Fitting a helical minibinder to an acidic carrier domain

This site, on a bacterial carrier domain-containing protein, mixes exposed hydrophobic side chains with many carboxylates. A binder has to cover the former without stranding the latter, since burying an acid without a polar partner is costly. Every structure and every effect on binding described here is computed, not measured.

Target sequence: MGLDVVELVMAVEEEFSIEVNDEEAAQLATCGSLADYVVKQLRARGDTRTEDEVWTRLKDLIVEQLGVKADEVKREAKFYEDLGAG

Starting binder sequence: SAIRDALEKFRDYMGRERFEEFRGIARRRKEASEDEEAKRLYRWMMKPANFLEEERDRVSEEERREYVERLHKFLSRAADRYEARRAARAQ

The two are predicted to dock like this:
């Protein structure tokens, strides 16, 4: 897991007030998988944010942390192979 | 503050490759804290220590120093946000 992904996961944890342990983080290869995990954690605590609200905010975080363009951030995009995460 | 002290210890201990000693300090402070946001920050400091330990043999000393400073800056910004939220709650 590269430094960019470590920082991204930490930014996500702060933004959504959730915890993503190292084992779970290793399984989240795509932007969509991360978004789905965030939604799952939010729903488990009763948070009502929609998938679209989560995706919009998550995309901003990915752009910010990885330095990619917004149009590169698609659900199927892989952090390492497609977005250049190191 | 205890969080700022831990951040300076992060920089010092990671620079000397004393990963487990630092994790012990952070874990102890996390367990002692009554503030859930502070607990999150202490837990976060352990994640970068794990990463730096795993990367130890694959990065140069110069790269490691750069990673340590980058992570310290990231954590310091998070600590700034925490302190601002805490100050807002205390009034």
């Amino acid at each position: 897991m590269g430094l960019d992904v470590v920082e991204l996961v930490m930014a996500v944890e702060e933004e959504f007030s959730i915890e993503v342990n190292d084992e779970e983080a290793a399984q989240l290869a795509t932007c969509g998988s991360l978004a789905d995990y965030v939604v799952k954690q939010l729903r488990a605590r009763g948070d009502t944010r929609t998938e679209d609200e989560v995706w919009t905010r998550l995309k901003d975080l990915i752009v910010e942390q990885l330095g990619v363009k917004a149009d590169e951030v698609k659900r199927e995009a892989k952090f390492y192979e497609d977005l250049g995460a190191g | 503050s205890a969080i700022r002290d831990a951040l300076e210890k992060f920089r010092d201990y990671m620079g000397r490759e004393r990963f487990e000693e630092f994790r012990g300090i952070a874990r102890r402070r996390k367990e002692a804290s009554e503030d859930e946001e502070a607990k999150r920050l202490y837990r976060w400091m352990m994640k970068p220590a794990n990463f730096l330990e795993e990367e130890r043999d694959r990065v140069s000393e110069e790269e490691r120093r750069e990673y340590v400073e980058r992570l310290h800056k990231f954590l310091s910004r998070a600590a700034d946000r925490y302190e601002a939220r805490r100050a807002a709650r205390a009034q």

The starting binder uses its third and fourth helices. Its Phe51, Tyr67 and Leu71 gather around target Leu3, while its Trp44, Lys47, Pro48 and Phe74 surround target Met10. Lysine and arginine side chains reach out to the target's acids. Each variant is compared with the baseline, the best design so far, and all edits are in the binder.

Following p.Phe51His, p.Leu71Pro and p.Leu75Asp, the binder is predicted to bind far less tightly, and no reliable complex emerges. Phe51 had covered target Gly2, Leu3 and Val6, and Leu71 had touched Leu3, while Leu75 had no lasting target contact. A more polar ring, a mid-helix proline and an acid near an acidic target are all plausible liabilities, which this variant cannot separate.

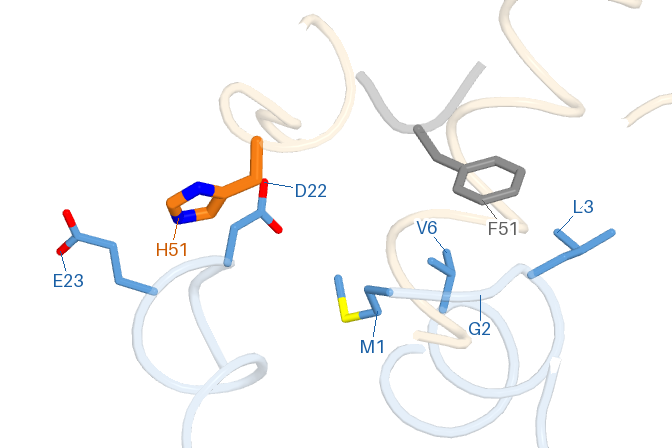
p.Phe51His, laid onto the earlier pose near target Gly2, Leu3 and Val6, with the old side chain gray, the new one orange and target residues blue. The close-ups each come from a single predicted structure, whose polar contacts are dashed; the description keeps to bonds found in a majority of the models.

On the fourth helix, p.Ala78Gln is predicted to weaken binding greatly. Binder Ala78 only grazes target Glu14, and with the longer, polar glutamine the binder finds no convincing placement. So small an original contact does not explain the loss.

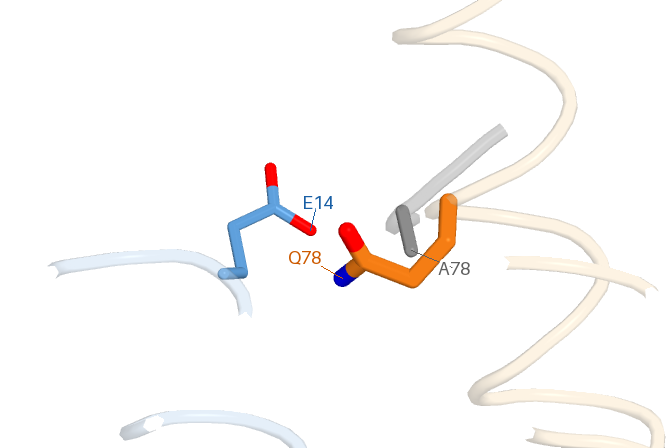
p.Ala78Gln beside target Glu14.

The modelled grip of the p.Arg70Lys, p.Ala78Leu variant loosens sharply, leaving the pose uncertain. Binder Arg70 had lain against target Leu3 and Glu7 and formed salt bridges with Asp4 and Glu7. Lysine keeps the charge but lacks the broad guanidinium group that can span neighboring acids, and leucine brings a hydrophobic group toward target Glu14. Either could be responsible.

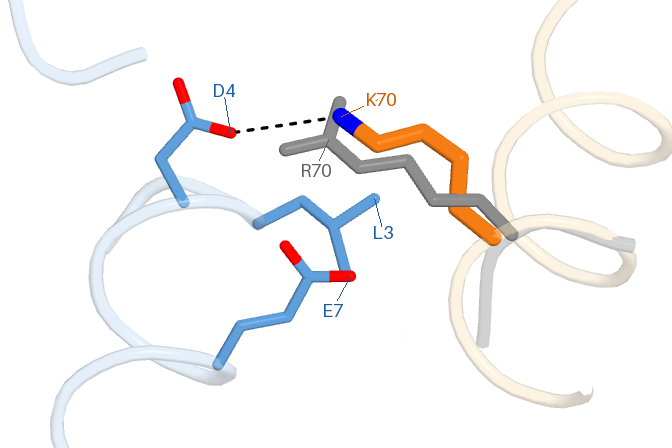
p.Arg70Lys with target Leu3, Asp4 and Glu7.

With p.Arg40Leu, p.Lys47Met and p.Arg70Lys, the binder is expected to bind much less tightly, again without a dependable pose. Binder Arg40 had rested on target Ser17. Lys47 had lain across target Met10, paired with Glu13 and Asp22, and hydrogen-bonded to the Val20 backbone. Methionine can mimic lysine's stalk but not its charged tip. Losing positive charge probably hurts, although the position 70 edit confounds that reading.

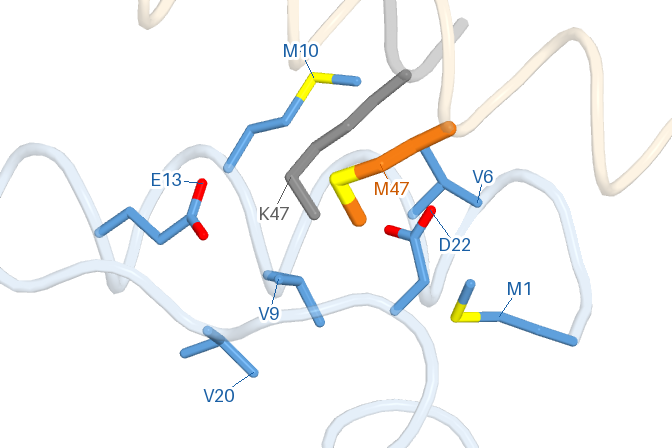
p.Lys47Met among target Met10, Glu13, Val20 and Asp22.

Toward the end of the fourth helix, p.Arg81His weakens predicted binding. Binder Arg81 both packs against target Glu14 and forms a salt bridge with it, whereas histidine only brushes it. Being shorter and mostly neutral, histidine apparently lacks the reach and charge this position needs.

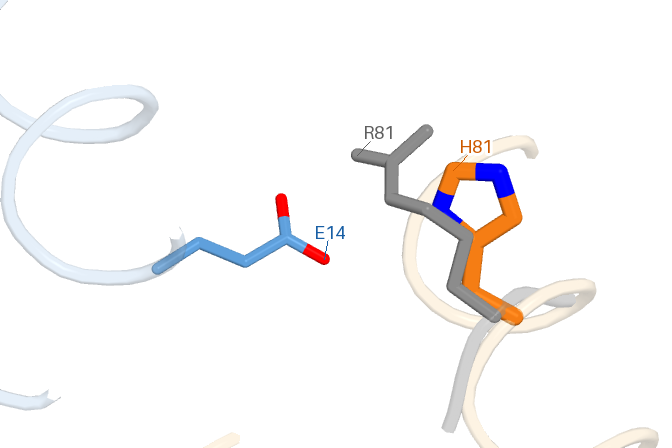
p.Arg81His beside target Glu14.

The computed grip of the p.Arg43His, p.Lys47His, p.Ala78Lys variant loosens greatly, and its docking is unresolved. The histidines replace the binder's salt-bridge partners for target Glu19, at position 43, and for Glu13 and Asp22, at position 47. A new lysine near target Glu14 does not compensate, and may itself contribute to the loss.

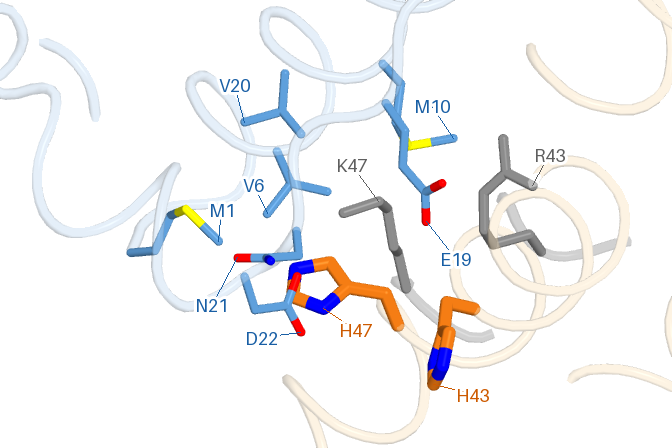
p.Lys47His and p.Arg43His, laid onto the earlier pose near target Met10, Glu19, Val20 and Asp22.

Following p.Trp44His and p.Tyr82Val, the binder is predicted to bind more tightly. Binder Trp44 had packed against target Met10, Glu13 and Glu14. Histidine gives up Glu14 but keeps the other contacts, including the hydrogen bond to Glu13, so a smaller polar ring may suit this border between methionine and acids. Position 82 has no persistent target contact with either residue, though it could act indirectly. Both edits enter the baseline.

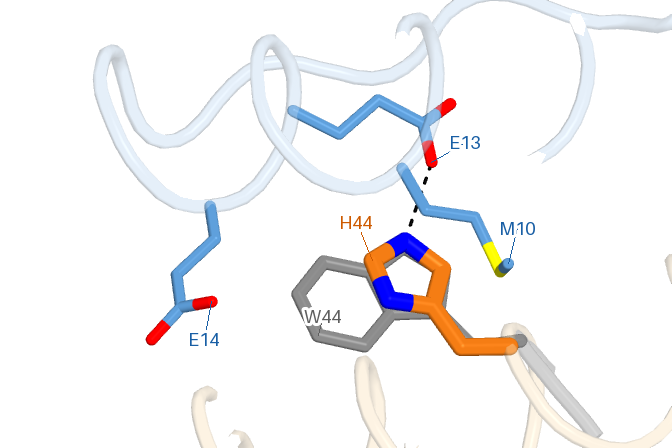
p.Trp44His with target Met10, Glu13 and Glu14.

The charge-preserving edit p.Lys47Arg greatly weakens predicted binding. Arginine retains the salt bridges to target Glu13 and Asp22 and the hydrogen bond to the Val20 backbone, but loses lysine's packing on Met10. Farther off, binder Arg85 loses its salt bridge to target Glu14, suggesting that the change shifts the wider interface.

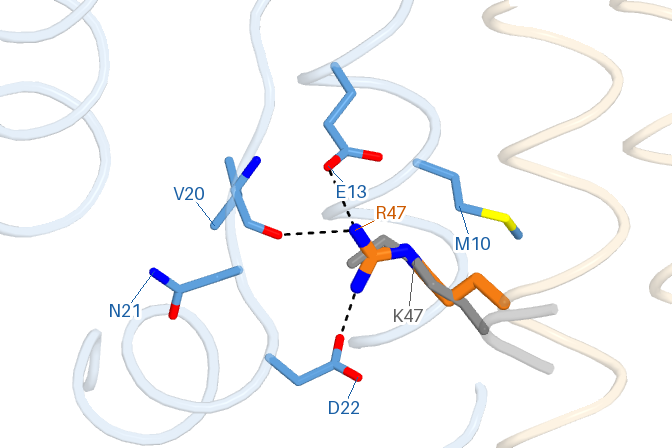
p.Lys47Arg with target Met10, Glu13, Val20 and Asp22.

The modelled grip of the p.Lys47Arg, p.Tyr67Gln, p.Ala78Gln variant tightens. Binder Arg47 keeps the same polar partners and now packs on target Val6 instead of Met10. Gln67 touches target Leu3 as tyrosine did, Gln78 packs properly against Glu14, and His44 stops packing on Glu13. The edits at 47 and 78 each did badly alone, the latter on an earlier baseline, so their value evidently depends on their surroundings. No single edit can take the credit, and all three are carried forward.

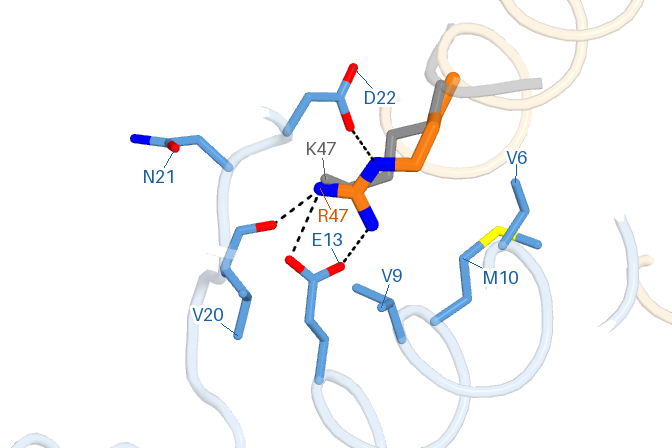
p.Lys47Arg with target Val6, Met10, Glu13, Val20 and Asp22.

After p.Ile3Met, p.Asn50Ser and p.Arg56Ala, the binder is expected to bind about as tightly as the baseline. Position 3 lies on the binder's first helix and the others on its third, and none keeps a contact with the target before or after. The edits are not retained.

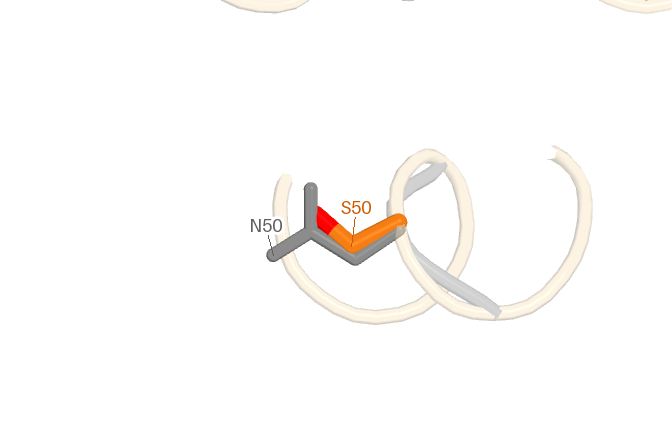
p.Asn50Ser, with no target residue close enough to draw.

Spread over the first, second and fourth helices, p.Arg16Ala, p.Glu20Asp and p.Glu61Pro leave predicted binding essentially as is. Neither the old nor the new side chains engage the target. Even the proline is tolerated, perhaps because it falls near the start of its helix. The baseline stands.

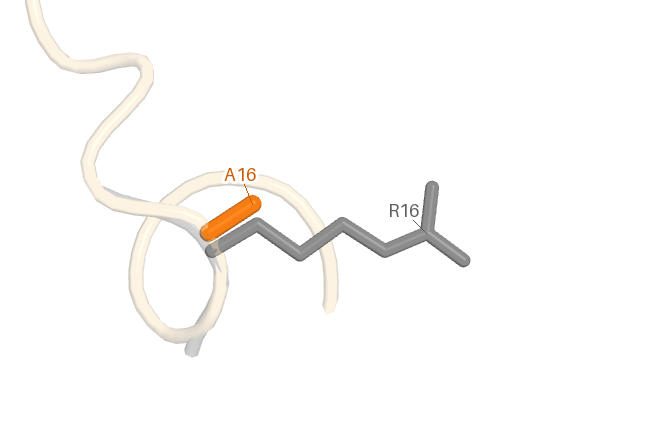
p.Arg16Ala, with no target residue in range.

The computed grip of the p.Gly15Leu, p.Glu34Arg variant neither tightens nor loosens appreciably. These positions, in the binder's first helix and a loop, remain out of contact. Adding positive charge where it meets no target acid seems to buy little, and neither edit is kept.

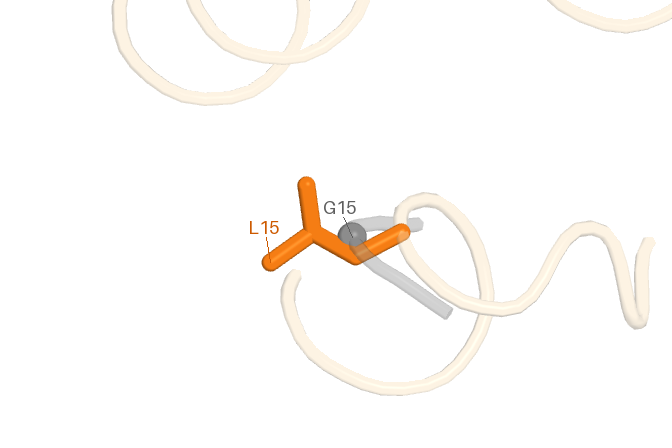
p.Gly15Leu, with no target residue nearby.

Following p.Leu41Phe, the binder is predicted to bind far less tightly. Neither side chain holds a target contact, but the neighbors on the third helix rearrange. Binder His44 trades target Met10 for Glu13 and Glu14, Arg40 stops packing on Glu14, and Arg43 loses its salt bridge to Glu13. Binder Glu54 also comes close to the like-charged target Asp22. The larger ring presumably disturbs how this helix is seated.

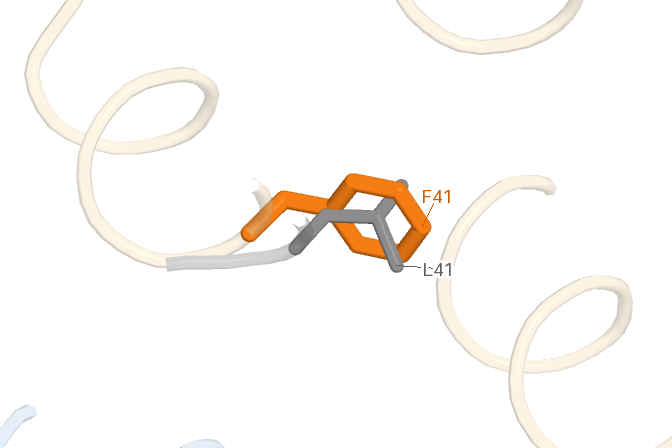
p.Leu41Phe, with no target residue near enough to show.

Within the third helix, p.Pro48Ser strengthens predicted binding. Proline had packed on target Met10. Serine hardly touches it, but binder Arg47 now gains that contact. Replacing proline restores a backbone amide to the helix, and this, with a small side chain, may let the arginine settle onto the methionine. Ser48 joins the baseline.

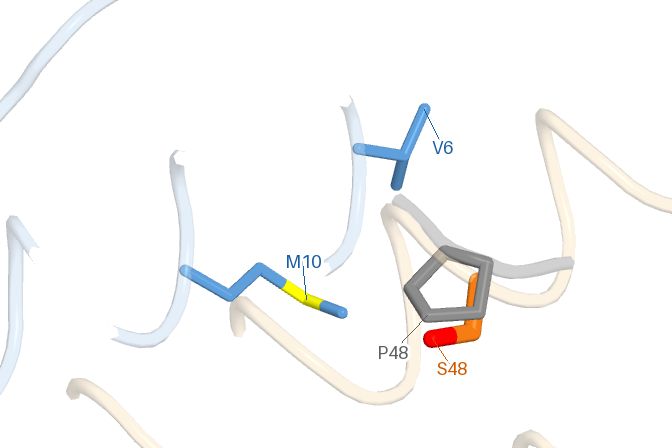
p.Pro48Ser near target Val6 and Met10.

The modelled grip of the p.Phe51Leu variant loosens. In this baseline, binder Phe51 covers target Gly2 and Leu3. Leucine keeps Leu3 and picks up Val6 but leaves Gly2, while binder Arg40 loses target Ser17. A flat ring probably covers the exposed backbone at a glycine better than a branched side chain can.

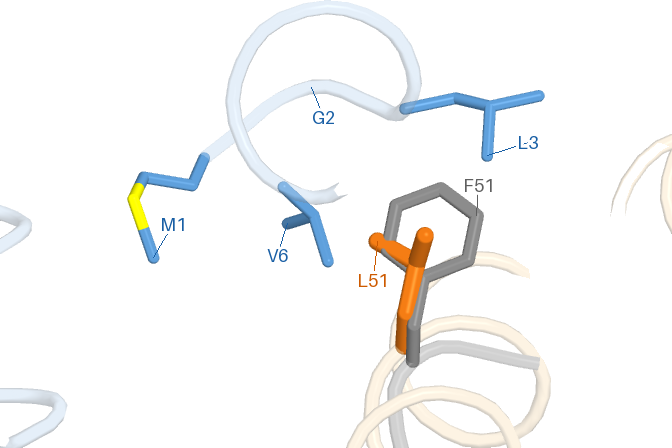
p.Phe51Leu with target Gly2, Leu3 and Val6.

With p.His44Leu and p.Ser48Phe, the binder is expected to bind much less tightly, and no credible pose remains. Leucine cannot make the hydrogen bond from binder His44 to target Glu13, and phenylalanine puts a large ring where serine just skimmed Met10. The lost bond, crowding, or both could account for it.

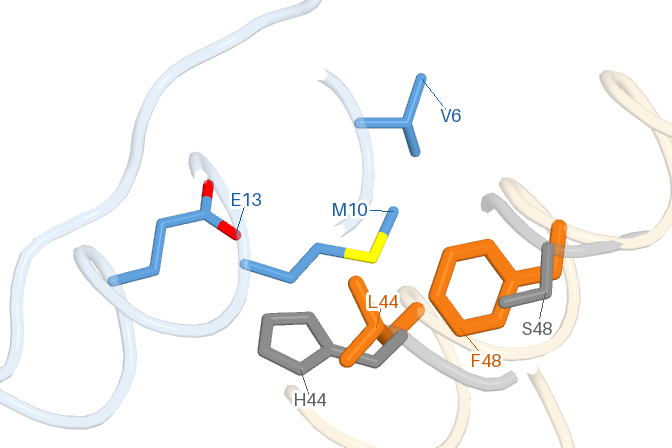
p.His44Leu and p.Ser48Phe with target Val6, Met10 and Glu13.

The best design overall carries p.Trp44His, p.Lys47Arg, p.Pro48Ser, p.Tyr67Gln, p.Ala78Gln and p.Tyr82Val. It has a confidently modelled interface and is predicted to bind far better than the starting binder.

Final binder sequence: SAIRDALEKFRDYMGRERFEEFRGIARRRKEASEDEEAKRLYRHMMRSANFLEEERDRVSEEERREQVERLHKFLSRQADRVEARRAARAQ

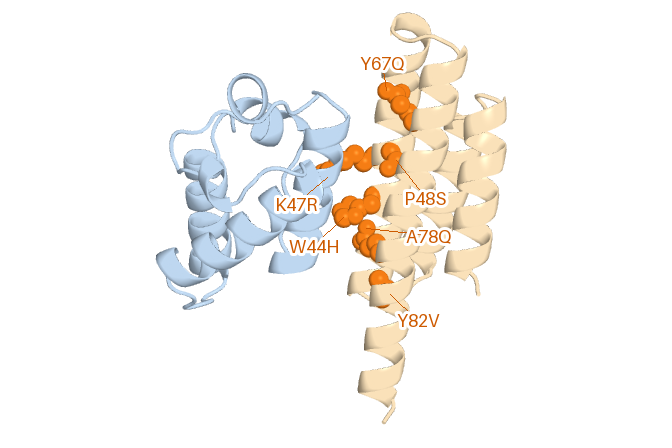
The final complex, with the target pale blue, the binder pale orange and side chains that differ from the start as orange spheres.

The predictions favor a compact hydrophobic center edged with long, positive side chains. On the binder, Phe51 covers target Gly2 and Leu3, supported at Leu3 by Gln67 and Leu71, while Phe74 lies over Glu7, Met10 and Ala11. Around them, binder Arg70 pairs with target Asp4 and Glu7, Arg43 with Glu13 and Glu19, and Arg81 and Arg85 with Glu14, while Arg40 hydrogen-bonds to the Glu13 backbone.

Beside target Met10, the models prefer a hydrogen-bonding ring at binder position 44, a small residue other than proline at 48, and a long cation at 47 that reaches target Glu13, Asp22 and the Val20 backbone. Arginine there is favored only in the company of Gln67 and Gln78. The changes to avoid are shortening or neutralizing the salt-bridge partners, giving up the ring at 51, and adding bulk at 41, which matters even without touching the target. Nonpolar replacements at 44 and 48 together also fare poorly, and the distant edits tried offer no predicted gain.